Fitting a Minibinder to a Carboxymuconolactone Decarboxylase Family Protein

A tryptophan in a loop near the end of the target chain is the most distinctive residue of this site, which also holds many acidic and several hydrophobic side chains. The target is a carboxymuconolactone decarboxylase family protein from Alphaproteobacteria, and the binder is a helical protein of 83 residues.

Target sequence: MLVYKQVYTAFLHNEKQMALKSPRIAPLNLDDLTDEQITVLGDRNDPRCELNFFKVMIQHPDLLKNYTPFAMQLGRTPTLPFRDKEILILRTLTLCQEEYELAHHHLIARQAAGLTDDEFEAARSGKGLDAADQVLARTAEELVGNQCISDETWAALAERYSQGQLIELVFMVANYTLLSMVNNSLGIQPEHNVEETWKPTDK

Starting binder: MERLLRALFKAISAYKKTGSPEAEERVKRYARRAADEIARKVDDPEERKRLGSRLVIRVYRLAMHAPDPGDVLDEVREAEKEL

Predicted complex (target, then binder):
Amino acid sequence: MLVYKQVYTAFLHNEKQMALKSPRIAPLNLDDLTDEQITVLGDRNDPRCELNFFKVMIQHPDLLKNYTPFAMQLGRTPTLPFRDKEILILRTLTLCQEEYELAHHHLIARQAAGLTDDEFEAARSGKGLDAADQVLARTAEELVGNQCISDETWAALAERYSQGQLIELVFMVANYTLLSMVNNSLGIQPEHNVEETWKPTDK
Amino acid sequence: MERLLRALFKAISAYKKTGSPEAEERVKRYARRAADEIARKVDDPEERKRLGSRLVIRVYRLAMHAPDPGDVLDEVREAEKEL
Repeated sequence: MLVYKQVYTAFLHNEKQMALKSPRIAPLNLDDLTDEQITVLGDRNDPRCELNFFKVMIQHPDLLKNYTPFAMQLGRTPTLPFRDKEILILRTLTLCQEEYELAHHHLIARQAAGLTDDEFEAARSGKGLDAADQVLARTAEELVGNQCISDETWAALAERYSQGQLIELVFMVANYTLLSMVNNSLGIQPEHNVEETWKPTDK
Repeated sequence: MERLLRALFKAISAYKKTGSPEAEERVKRYARRAADEIARKVDDPEERKRLGSRLVIRVYRLAMHAPDPGDVLDEVREAEKEL
């Protein structure tokens, strides 16, 4: 049994909002991309040609071209400690019931942020975190739920982070909320290969 | 493979430092080449295609997010060992 199948099923536990099981806007096949679309992605060997997000978003090439630099710049300078960013992202995606980016962030959290499976689940659920990490989970909860960080949570964050990092923190949650709205509404599905490897367990 | 991994490491390092489109393009190119070199070792054409797609996705997403290029190289080396 795969741990990520169990996590995926837990996302569906609240049946008020279920993730779409098929795309509303289908990802384009690589053979059907125009020369203009290929140019926006670089070339046919560009790794983004394998990602359903890009295969869908390339159907509005100007929007994709303008969004991509923002998303890339957001994570560069100033930057939060990487583990802290991943906790914020995982909690945000879970609150938004987003499954596409979450599948991809499993690899990132494990391989680059060093989260164990238990830490990954704790960050997603907001349960079982130590006090410092709980502040990050609460930050995501308040931003997603109230669009503003409370004075108590802000005071705790301000003890840990510079002003630039505080700005980045808010933008990080906002960006993944934006991606959640886009991915959920357009029905962007995990890539077939990623689904096979995103399964809750791998052993 | 080690030549590709050195090129990938340098490209990721440059990208993290500068954000330049040229460095980003090198990251993408070397991620694809590394994935394809590993996938080429699989004889079945359908499994080769599936593995290549899986690997390039994993390497690329990790390269774009991970602060340490070493974590990306470790992913490539681990994938190669699992063959």

All structures and binding effects here come from computer prediction, not laboratory measurement. The binder's third helix supplies most of the starting interface, running from target P47 and E50 toward target I108 and F82. Each trial mutates the template, meaning the best binder so far.

Could you say whether E75Y is a favorable change for binding?

Prediction: Yes, favorable. On the binder's fourth helix, glutamate only grazes target L107 and Q111, whereas tyrosine rests against both. A broad ring probably covers the leucine better than a charged carboxylate can. E75Y enters the template.

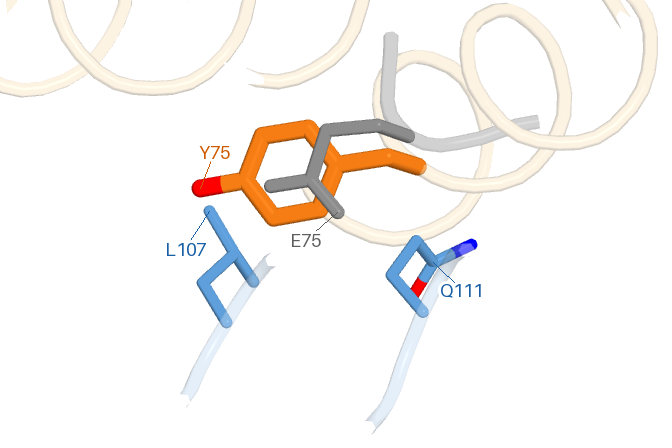
E75Y beside target L107 and Q111, with the old side chain gray, the new one orange and target residues blue. Throughout, dashed lines are the polar contacts of just the one model drawn; some don't hold up in repeat predictions, and the text doesn't count them.

Does E24P/R58N improve binding?

Prediction: No, it is roughly neutral. Proline in the second helix makes firmer contact with target M72 than glutamate does, and asparagine in the third keeps arginine's contact with target L107. Binder Y15 also gains contact with M72 while binder M64 loses it, so the changes may cancel. The template stays.

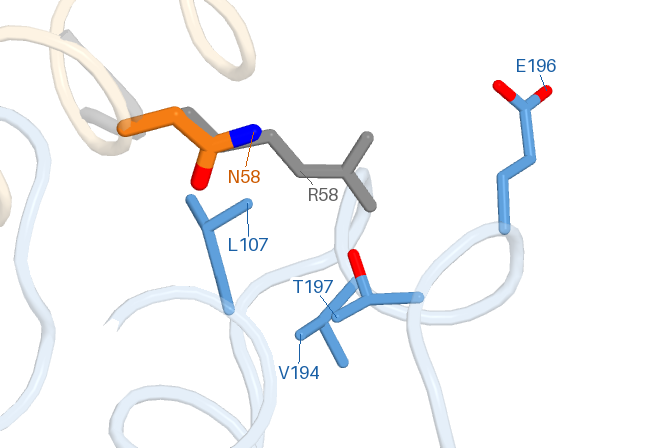
R58N with target L107, V194, E196 and T197.

Would R32Q/Y75I count as an affinity-maturing change?

Prediction: No, it erodes affinity sharply. R32, in the second helix, forms a salt bridge with target E50 and a hydrogen bond to the backbone of target N45; uncharged glutamine merely brushes N45. Isoleucine at 75 keeps target Q111 but loses target L107. Binder L62 also leaves L107, and binder D71 loses its hydrogen bond to Q111. Either mutation could be responsible, and both are dropped.

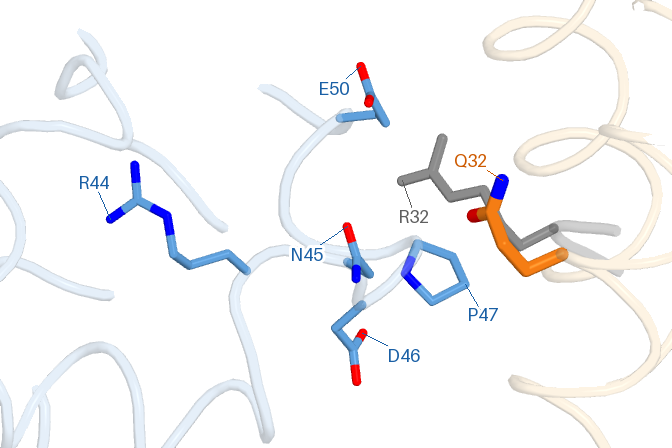
R32Q with target R44, N45, D46, P47 and E50.

Is R58Y/Y60V likely to harm binding?

Prediction: Yes, likely very harmful. Both positions lie in the third helix. Tyrosine at 58 keeps target L107 and adds V194 and T197, but the small valine at 60 retains only target P47, giving up R48 and L51. Despite gains elsewhere, binder R32, S53 and I57 also lose contacts. Lost bulk at 60 is a plausible cause, though the new ring at 58 might instead disturb the fit. Neither is kept.

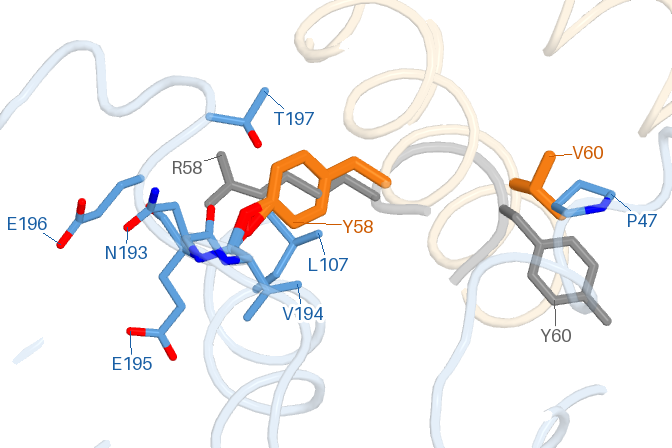
R58Y/Y60V with target P47, L107 and the stretch from N193 to T197.

Is R61K a favorable change for binding?

Prediction: Neutral, neither favorable nor harmful. In the third helix, lysine preserves arginine's salt bridge to target E101 and its contact with target H104, and adds target L51. One long, positive side chain apparently stands in for the other. The template keeps R61.

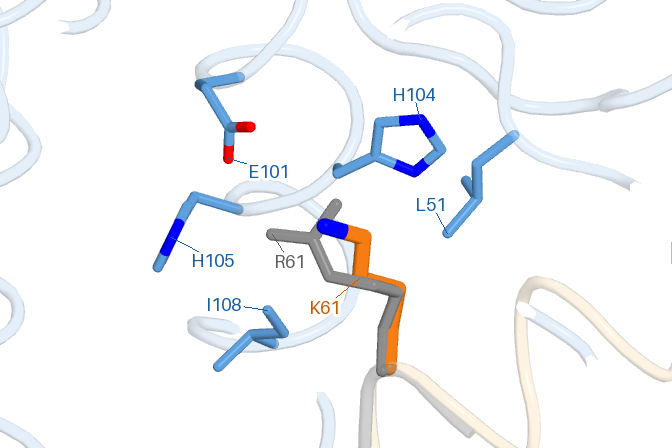
R61K with target L51, E101, H104, H105 and I108.

Does D71F improve binding?

Prediction: No, it makes binding worse. D71, in the fourth helix, lies against target A112 and makes a backbone hydrogen bond to target Q111. Phenylalanine keeps the first contact but loses the bond. Since that bond involves the backbone, the bulky ring may act by shifting the helix. D71 remains.

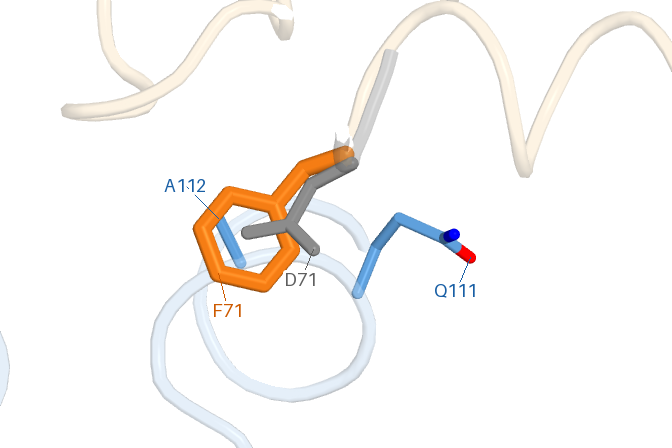
D71F with target Q111 and A112.

Would H65E mature the binder's affinity?

Prediction: No, affinity stays flat. Histidine, late in the third helix, touches target F82 and I108. Glutamate keeps only I108 and brings its negative charge near target E86. Binder R61 gains I108, while binder M64 loses target M72. These contacts look poorer overall and do not readily explain the even result. The template is unchanged.

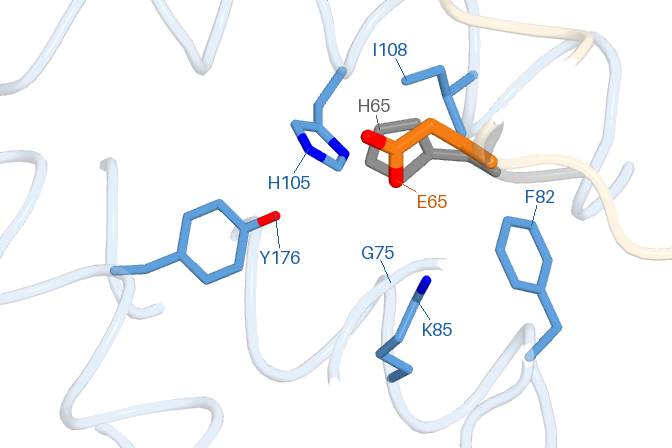
H65E with target G75, F82, K85, H105, I108 and Y176.

Is Y60F likely to harm binding?

Prediction: No, likely neutral. Phenylalanine sits against target P47, R48 and L51 just as tyrosine does. The hydroxyl therefore seems dispensable, with the ring doing the packing that valine could not supply. Y60 stays in the template.

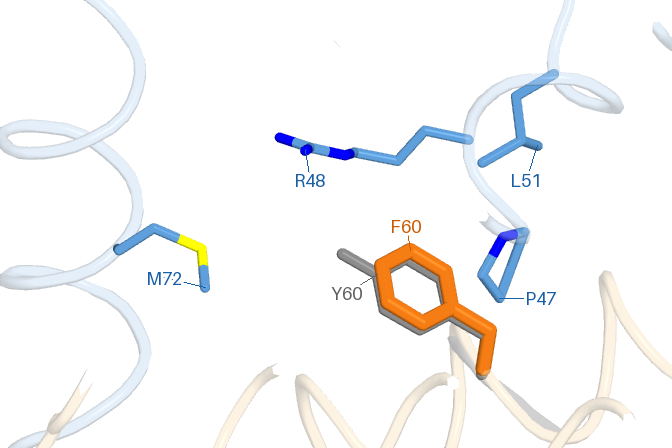
Y60F with target P47, R48, L51 and M72.

Could you say whether R54Q/L73M favors binding?

Prediction: It is neither favorable nor harmful. In the third helix, glutamine trades arginine's contact with target V194 for contact with target N193, including a hydrogen bond to its backbone. Position 73, in the fourth helix, has no consistent target partner with either side chain, and binder M64 loses target M72. Swapping one loop contact for another seems to gain little, and the pair is set aside.

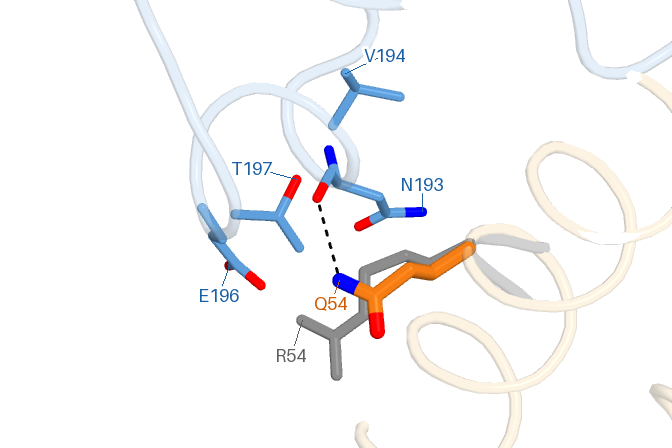
R54Q with target N193, V194, E196 and T197.

Does R58D/E78Q improve binding?

Prediction: Yes. Aspartate at 58 touches target L107, as arginine does. In the fourth helix, glutamine at 78 just reaches target P200, where glutamate has no lasting contact. Binder S53 loses its hydrogen bond to target N193. These small shifts do not explain the gain, and neither mutation can be credited alone. Both join E75Y in the template.

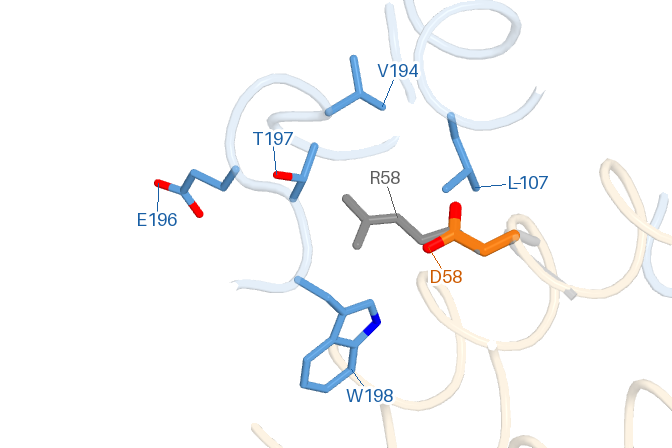
R58D with target L107, V194, E196, T197 and W198.

Would Y75E be considered affinity-maturing?

Prediction: No, it erodes affinity. In this template the tyrosine lies against target W198 as well as L107 and Q111. Glutamate loses the tryptophan and scarcely meets the other two. This reversal agrees with the first trial and suggests that the patch suits a large aromatic side chain. Y75 is retained.

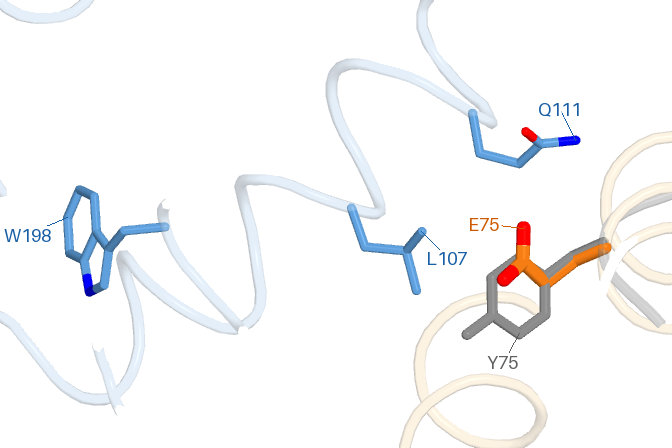
Y75E with target L107, Q111 and W198.

Is R54T/H65V likely to harm binding?

Prediction: No, likely neutral. Threonine at 54 keeps the contact that arginine now makes with target H192 and adds target T197. Valine at 65 touches target F82 and I108, as histidine does. Smaller, branched side chains seem adequate at both positions, but the template stays as it is.

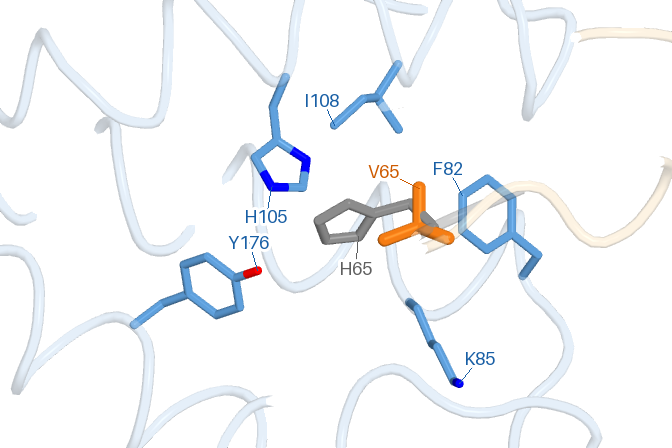
H65V with target F82, K85, H105, I108 and Y176.

Is R61K favorable when made in the current template?

Prediction: Neutral again. Lysine touches target L51 and H104, but this time lacks the salt bridge to target E101. Meanwhile binder D71 gains a salt bridge to target K203. That may compensate, or the E101 pairing may simply contribute little. R61 remains.

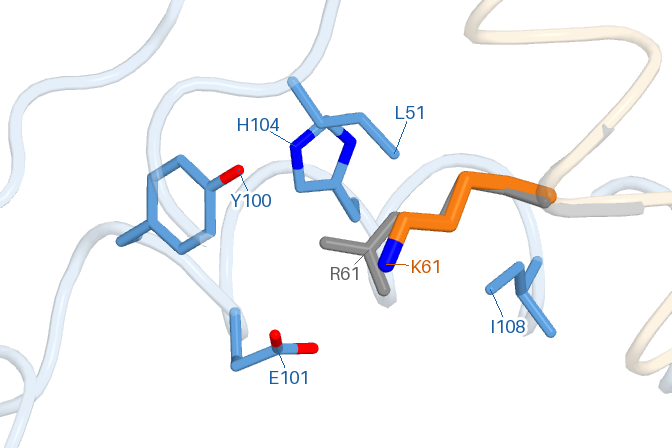
R61K with target L51, Y100, E101, H104 and I108.

Does S53R improve binding?

Prediction: No, it is roughly neutral. Serine in the third helix hydrogen-bonds to target E50. Arginine forms a salt bridge with E50, hydrogen-bonds to its backbone and to target N52, and lies against target E191. It also approaches the positive target K55, and that repulsion, along with the cost of fixing a flexible side chain, may offset the additions. S53 is kept.

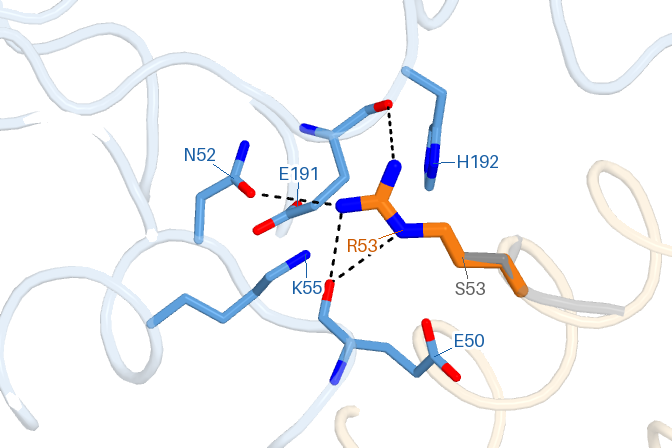
S53R with target E50, N52, K55, E191 and H192.

Would L51F be an affinity-maturing change?

Prediction: No, affinity stays flat. The binder's leucine, in the third helix, touches target W198, while phenylalanine finds no stable target contact. An aromatic residue near a tryptophan does not necessarily stack on it, and the leucine's contact appears to be a minor one. The mutation is not adopted.

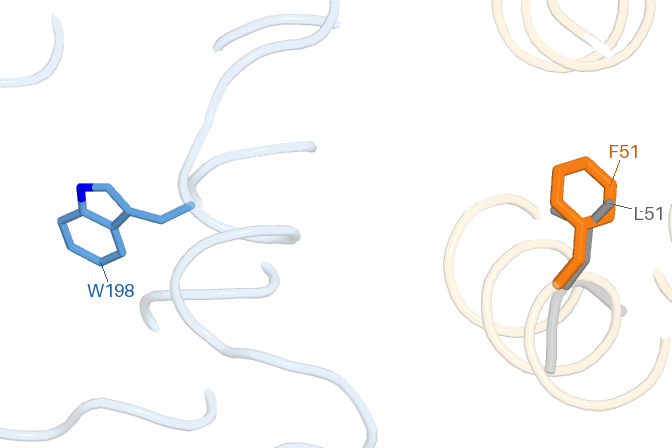
Binder L51F with target W198.

The best design overall carries R58D/E75Y/E78Q. It is predicted to bind far better than the starting binder, and its modelled interface is a confident one.

Final binder: MERLLRALFKAISAYKKTGSPEAEERVKRYARRAADEIARKVDDPEERKRLGSRLVIDVYRLAMHAPDPGDVLDYVRQAEKEL

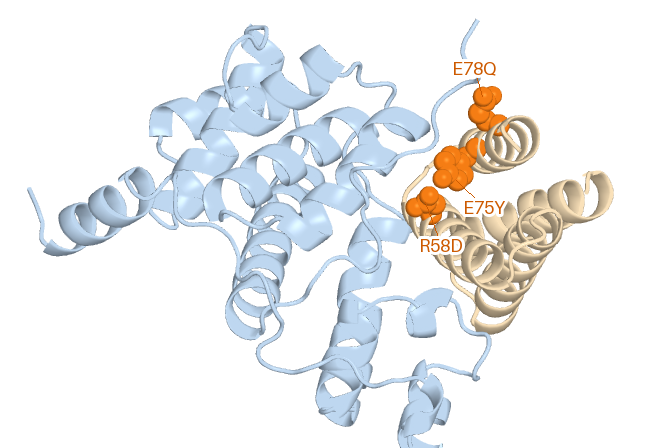
The final complex, with the target pale blue, the binder pale orange and the side chains that differ from the start as orange spheres.

For this target, the predictions most clearly favor a large aromatic side chain, here tyrosine, at binder position 75, covering target L107, Q111 and W198. They also favor aspartate over phenylalanine at 71, where the backbone bonds to target Q111. D58 and Q78 are favored as a pair, for reasons the contacts leave open.

Along the rest of the interface, the models support an aromatic ring at binder 60, tyrosine or phenylalanine, against target P47, R48 and L51, and arginine at 32 facing target E50. The case for needing them is less certain, because each is lost only alongside another mutation. Binder V56, I57 and L62 supply hydrophobic packing but go untested. Position 61 accepts arginine or lysine, and positions 51, 53, 54 and 65 tolerate the replacements tried without predicted gain.

The predictions argue against glutamate at 75, phenylalanine at 71, and the combinations R32Q/Y75I and R58Y/Y60V. They also caution against assuming that an added salt bridge or hydrogen bond means tighter binding.